The target was the biotin carboxyl carrier protein subunit of acetyl-CoA carboxylase from Flavobacteriaceae, which ferries biotin between the enzyme's active sites. The site spanned several strands and loops, along with a helical stretch nearer the N-terminus.

Target sequence: MVNGNNYSVNIQTELDKLINQLGFSLNTAKQVNSIKAPMPGLILDILVTVGQEVTENDNLLILEAMKMENNLSSPRSGIIKSINVAKGATVDKGLVLIEFE

The starting design, a helical minibinder of 77 residues: SAMMEILRLLYELMLYFAANPGASPAEKRRRFLGFFREVKRKLSREEAQQIWNLALRRFPEDYWDEINEALHEVMQQ

In silico complex, binder last:
Amino acid sequence: MVNGNNYSVNIQTELDKLINQLGFSLNTAKQVNSIKAPMPGLILDILVTVGQEVTENDNLLILEAMKMENNLSSPRSGIIKSINVAKGATVDKGLVLIEFE
Amino acid sequence: SAMMEILRLLYELMLYFAANPGASPAEKRRRFLGFFREVKRKLSREEAQQIWNLALRRFPEDYWDEINEALHEVMQQ
């Protein structure tokens, strides 16, 4: 039973729980060192700073595309090494936005 | 709940493409269209944005164009 705040972070966790409950694994051991823009868009906000420690599912930045907001979340724990964009910037698909140490 | 139904559909889609790595762009688009139609029908716009972000995270970059195009088409309806 889920009660309380079921925000964007919670649905990523719920998917992981569901995968575990079903006993199937789509295991792709990913060592991710950067976050890339998944489509062209506008950086509405940057929620982290260089040197900040983050954990998996922490929101890192907000990308506006297709008249919708995409909260790009961290795929791993780590320390932010660089942020290659600023609030208000337009970006193309594939641009490296954030790098981890 | 409706969110849990959508998460189960997303998981089943992940399993399908893991078993079918040679799926054509047209098949990818068709499958994501069906998925996002259910998302739009069952979830709020804010919840759909969350599902969109989750899908982009869980599928490889090879799927991003089909995901984005399918969502775009559904949201124009």

All structures and effects described here were model predictions, and none was checked by experiment. In each round, a script altered the parent sequence, meaning the best design up to that point. Substitutions always refer to the binder.

## Round 1: W52Y

W52Y was computed to be unfavorable. Trp52, in the binder's third helix, had rested against the target's Met39, Met66, Met68 and Asn70. With tyrosine, the binder could not be placed reliably, perhaps because the smaller, more polar ring covered this methionine-rich patch less well.

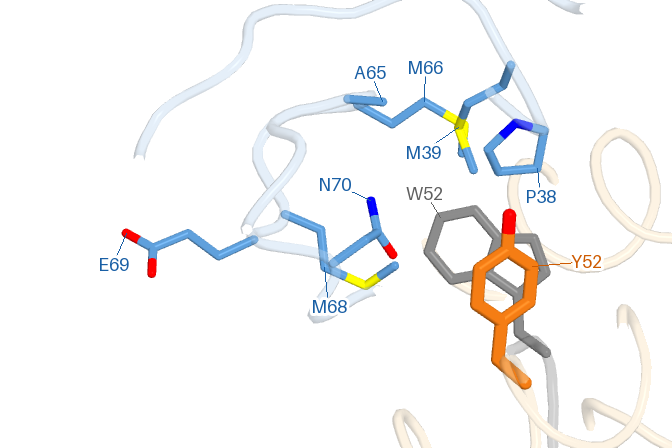
W52Y near Met39, Met66, Met68 and Asn70, with the old side chain gray, the new one orange and target residues blue. In every panel, a dashed line is a polar contact in that particular model; only those that persist from model to model count as bonds in the text.

## Round 2: Q49E

Q49E left computed binding about the same, and the parent sequence stayed. Gln49, also in helix 3, had touched the target's Met68 and Glu69. Glutamate kept only Met68, with no evident penalty for bringing a negative charge near Glu69.

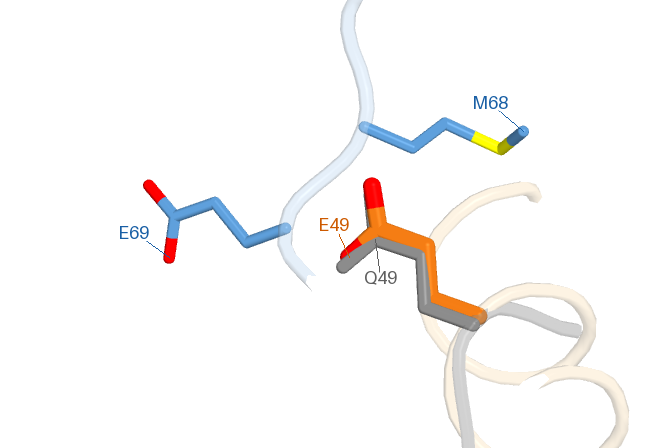
Q49E beside the target's Met68 and Glu69.

## Round 3: N68Q

Computed binding went down with N68Q. From helix 4, the binder's Asn68 had hydrogen-bonded to the backbone of target Pro38 and leaned on Met39. Glutamine carries the same amide on a longer arm, which may have overshot that backbone, and the variant's placement was uncertain.

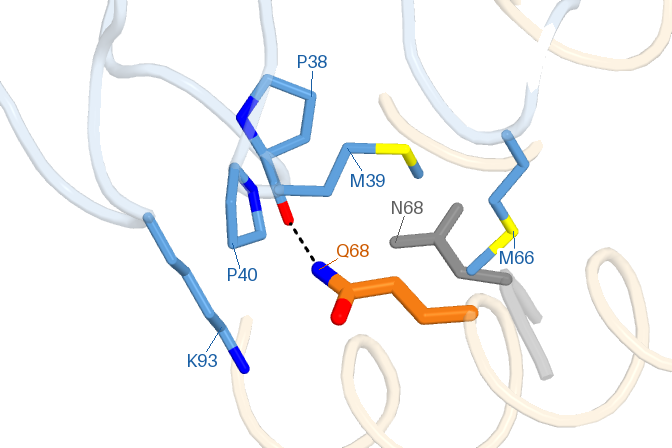
N68Q with target residues Pro38 and Met39.

## Round 4: L56A

L56A was expected to hurt. Leu56 in helix 3 had lain against the target's Pro38. Alanine was probably too short to cover the nonpolar proline ring, and no dependable binding arrangement emerged.

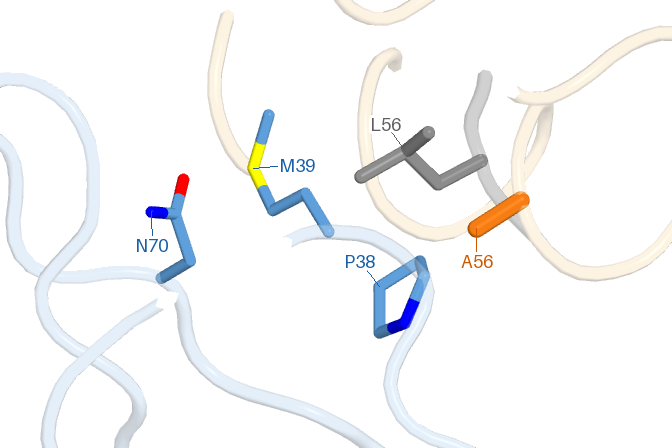
L56A next to the target's Pro38.

## Round 5: W64L

W64L was computed to be unfavorable. Trp64 had met the same target Pro38 from helix 4, and the leucine variant's docking was uncertain. Proline stacks well against aromatic rings, so a greasy side chain alone may not have been enough.

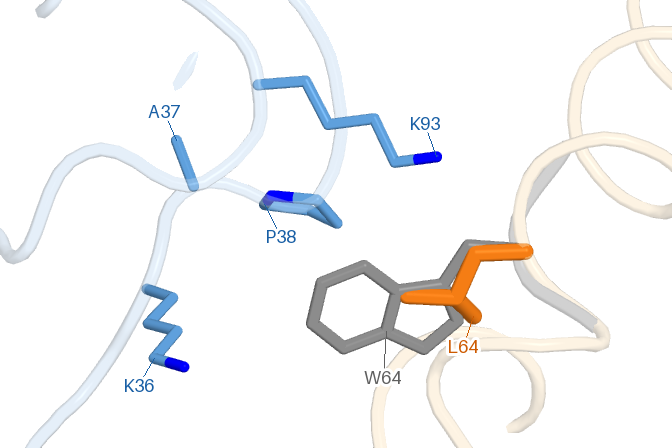
W64L overlaid on the earlier pose, near the target's Pro38 and Lys93.

## Round 6: Y11D/D65W

Computed binding went up with Y11D/D65W, which became the parent sequence. In helix 1, Tyr11 had contacted the target's Ile19, Leu22 and Phe24. Aspartate instead touched Phe24 and hydrogen-bonded to Ser25, including its backbone. In helix 4, Trp65 gave up Asp65's salt bridge to target Lys93 and found no steady partner.

The binder also shifted, bringing its Met3 against target Leu15 and Leu18, and its Met4 against Leu22. This round alone could not separate the effects of the substitutions.

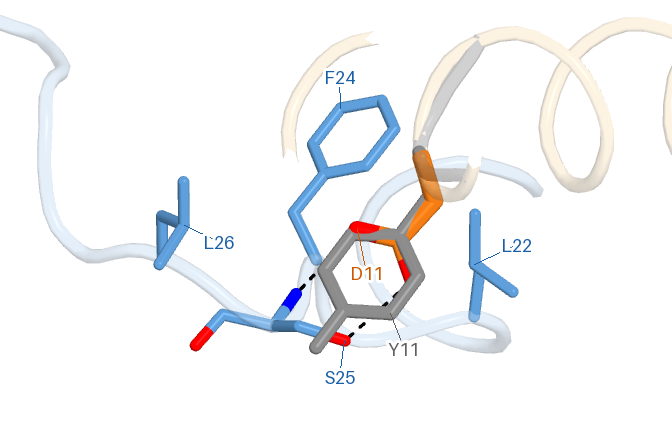
Y11D near the target's Phe24 and Ser25, with the old binder overlaid on the new pose.

## Round 7: N53Q

N53Q was expected to hurt badly. In the parent sequence, Asn53 of helix 3 had hydrogen-bonded to the backbone of target Asn71 and Ser73 and to the Ser73 side chain, while touching Leu72. The longer glutamine likely misplaced the amide along this strand, and the complex could no longer be modelled with confidence.

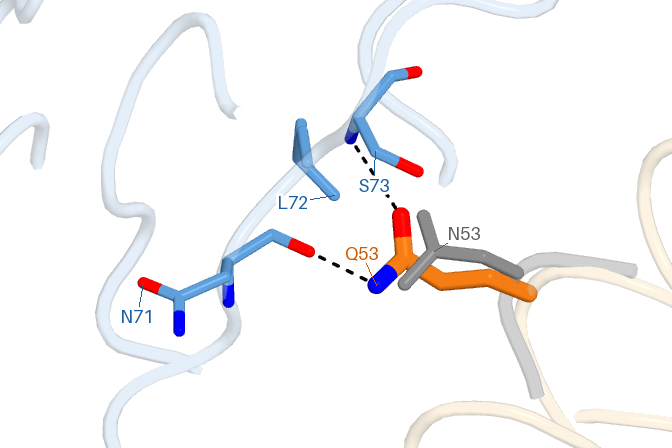
N53Q alongside target residues Asn71, Leu72 and Ser73.

## Round 8: L71F

L71F was computed to be favorable and was carried forward. Leu71 in helix 4 had only grazed target Met68, and phenylalanine merely brushed Met68 and Asn70.

The gain may have come from an accompanying shift in pose. The binder's Phe17 and Ala18 reached target Phe24, and its Gln49 hydrogen-bonded to the Glu69 backbone. Meanwhile, its Met3 left target Leu15 and Leu18, and its Met4 left Leu18.

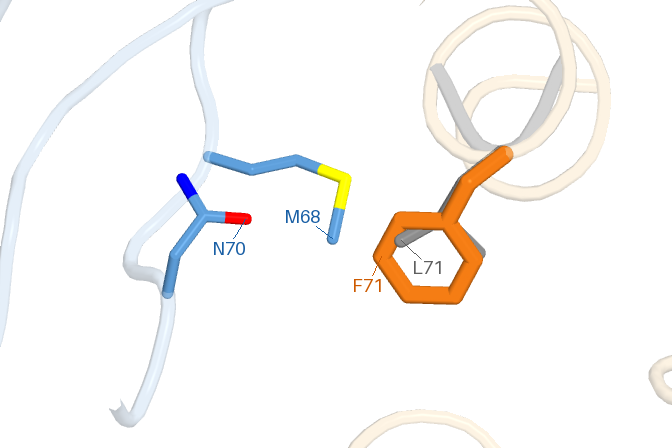
L71F near the target's Met68 and Asn70, with the old binder overlaid on the new pose.

## Round 9: D11Y

Computed binding fell sharply with the reversion D11Y. By then Asp11 had no lasting target contact, whereas tyrosine reached target Leu26, and the binder's Trp64 gained Lys93. However, binder Arg58 lost its backbone hydrogen bond to target Ser25, and binder Tyr63 lost Phe24. The bulky ring may have disturbed how that target loop sat against the binder.

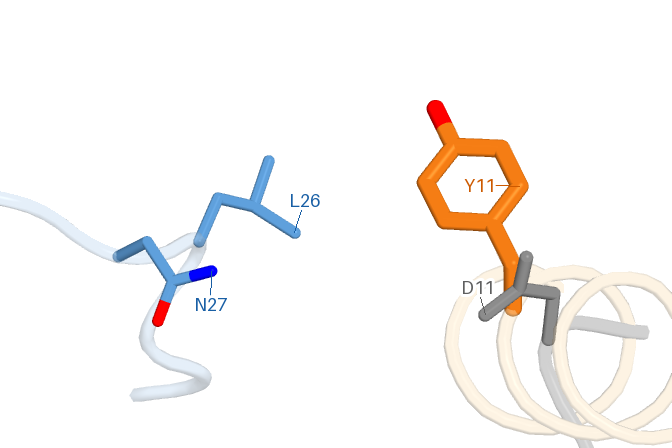
D11Y beside the target's Leu26 and Asn27.

## Round 10: H72Y

H72Y was expected to hurt. His72 in helix 4 had nestled among target Met39, Met66 and Met68 and hydrogen-bonded to Asn70. Tyrosine kept only Met66 and Met68, suggesting a poorer fit for the longer side chain. The binder's Gln49 also lost its bond to the Glu69 backbone, and its Gln76 lost Met68.

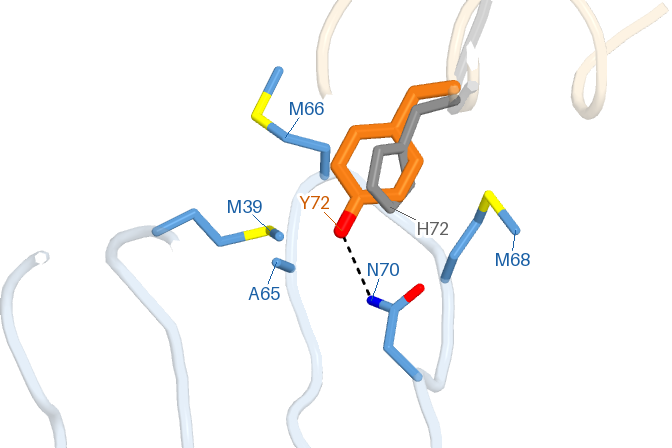
H72Y among target residues Met39, Met66, Met68 and Asn70.

## Round 11: Q76N

With Q76N, computed binding went up, and the variant became the parent sequence. Near the end of helix 4, Gln76 had hydrogen-bonded to the backbone of target Met66 and touched Met68. Asparagine kept just the hydrogen bond, so the contacts did not explain the gain.

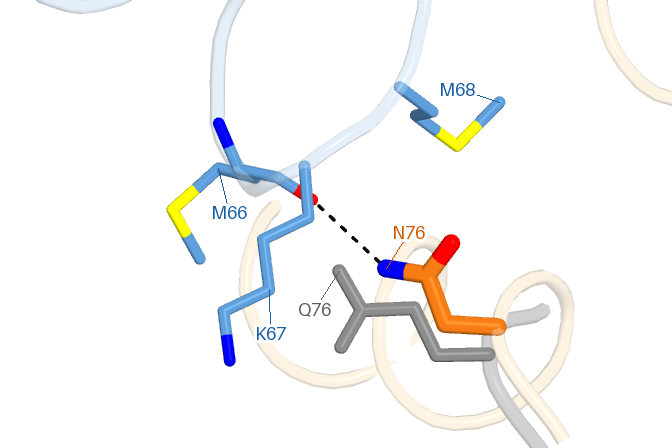
Q76N by the target's Met66, Lys67 and Met68.

## Round 12: N53S

N53S was computed to be strongly unfavorable. Asn53 had still been bonded to the backbone of target Asn71 and Ser73, and serine gave no trustworthy complex. With both a longer and a shorter polar residue faring poorly, this position seemed to need asparagine's particular reach and amide.

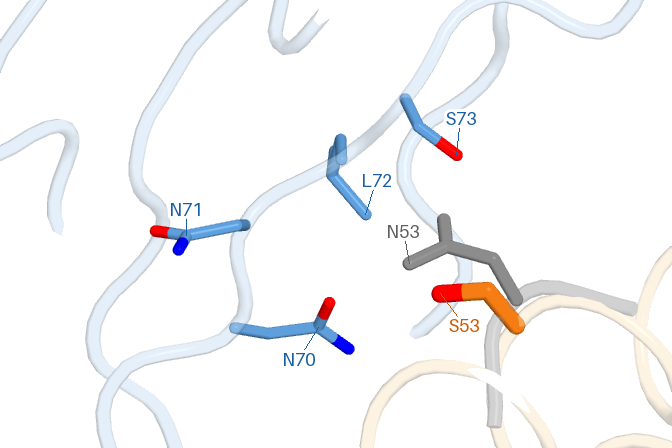
N53S facing target residues Asn71, Leu72 and Ser73.

## Round 13: F59D

Computed binding dropped steeply with F59D. Phe59, in the loop between helices 3 and 4, had sat against the target's Phe24. Aspartate offered that ring a charge in place of a hydrophobic partner, a likely reason the binder's position became uncertain.

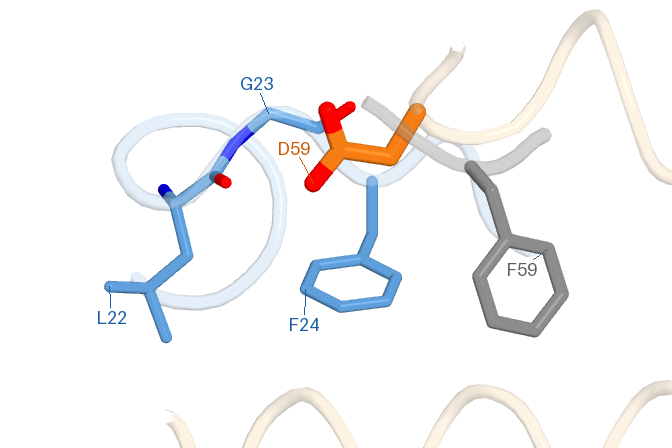
F59D overlaid on the earlier pose, near the target's Phe24.

## Round 14: N68L

N68L was expected to hurt a great deal, and its docking was unreliable. Leucine resembles asparagine in size, but its side chain could not supply the hydrogen bond to the target's Pro38 backbone. Together with N68Q, this suggested that both polarity and length mattered.

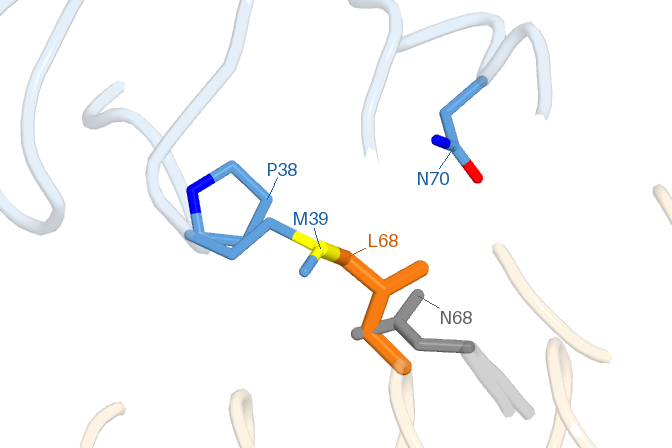
N68L close to the target's Pro38 and Met39.

## Round 15: W65D

The reversion W65D was computed to be favorable and entered the parent sequence. Trp65 had lacked a steady target partner, while aspartate restored the salt bridge to Lys93. Along with round 9, this implied that Y11D had been the useful half of round 6.

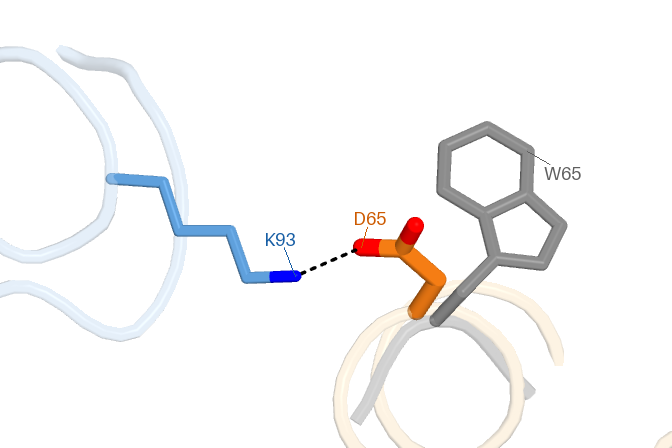
W65D with the target's Lys93.

## Round 16: M14E

M14E made little difference to computed binding and was not kept. Met14 in helix 1 had contacted target Phe24 and Leu26, whereas glutamate only skimmed Phe24 and Ser25. Binder Arg58 again lost its backbone bond to Ser25, so that loss alone probably did not account for round 9.

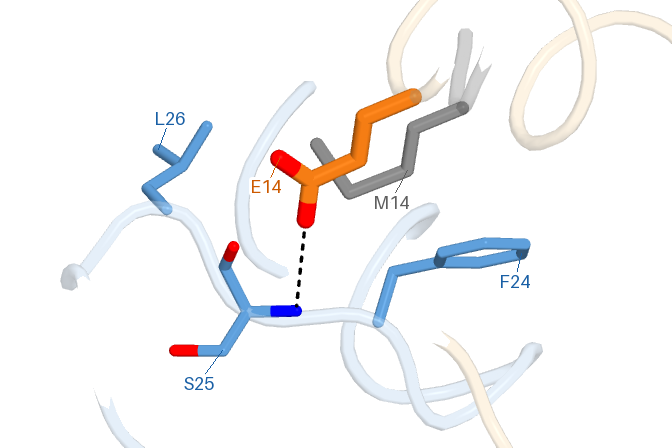
M14E near target residues Phe24, Ser25 and Leu26.

## Round 17: R45I

R45I was computed to be roughly neutral, leaving the parent sequence unchanged. Arg45 in helix 3 had made only glancing contact with target Met68, and isoleucine made none that lasted. There was apparently little to lose here.

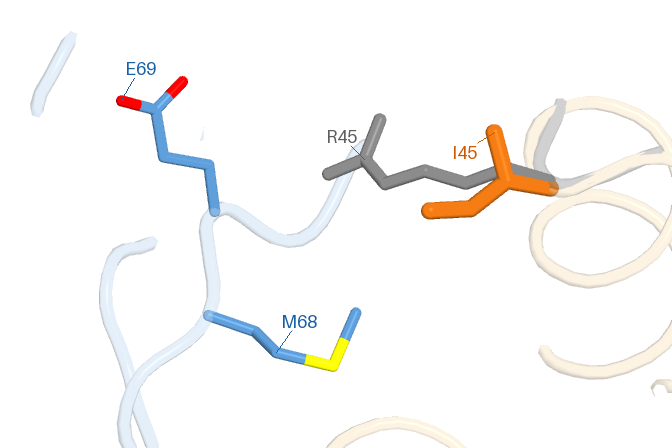
R45I near the target's Met68 and Glu69.

## Round 18: E61Y

Computed binding went far down with E61Y. Glu61 in helix 4 had formed a salt bridge with target Lys36. Tyrosine still touched and hydrogen-bonded to the lysine, but a neutral ring probably could not replace the charge pairing. The binder's Arg57 also lost its bond to the target's Ser73 backbone.

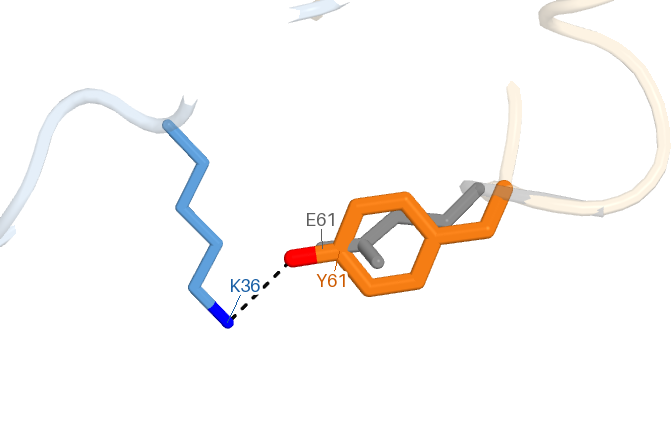
E61Y beside the target's Lys36.

## Round 19: R57Y

R57Y was expected neither to help nor to hurt, and was not adopted. From helix 3, Arg57 had hydrogen-bonded to target Asn57, Ser73 and Ser74 and touched Pro75. Tyrosine lay against Ile35 and Pro75 instead, and this nonpolar contact may have offset the lost bonds.

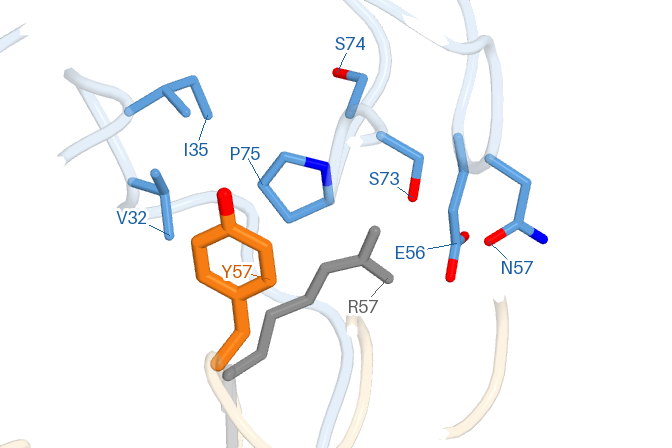
R57Y among the target's Ile35, Asn57, Ser73, Ser74 and Pro75.

## What the predictions favored

The best design was the parent sequence from round 15, carrying Y11D/L71F/Q76N. Its computed binding was far better than the starting design's, and its interface was modelled with confidence.

Final sequence: SAMMEILRLLDELMLYFAANPGASPAEKRRRFLGFFREVKRKLSREEAQQIWNLALRRFPEDYWDEINEAFHEVMNQ

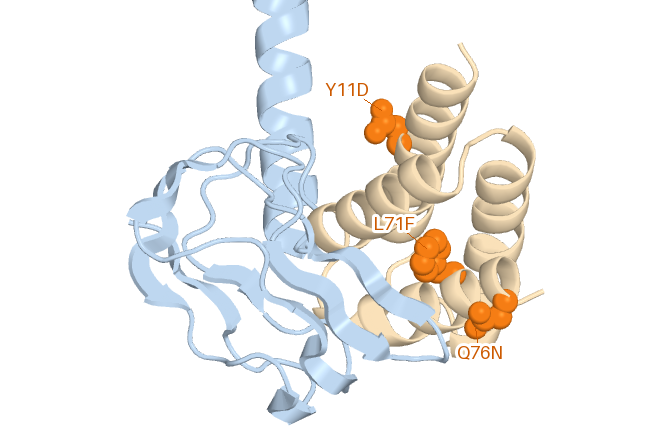
The final complex, with the target pale blue, the binder pale orange and side chains that differ from the start as orange spheres.

The predictions favored large hydrophobic side chains over the target's nonpolar patches: binder Trp52 by Met39, Leu56 and Trp64 on Pro38, and Phe59 on Phe24. The binder's His72 suited the spot where target methionines met Asn70. Binder Asn53 and Asn68 appeared to supply amides of the right length for the target backbone, at Asn71 and Ser73 and at Pro38, respectively. Acidic residues were preferred opposite the target's lysines, with Glu61 facing Lys36 and Asp65 facing Lys93.

Asp11, Phe71 and Asn76 were also favored in the binder, though their direct contacts explained less, while positions 14, 45, 49 and 57 tolerated the substitutions tried. The models argued against shrinking the hydrophobic anchors or charging position 59, resizing Asn53 or Asn68, trading the salt bridges for aromatic rings, and placing tyrosine at position 11 or 72.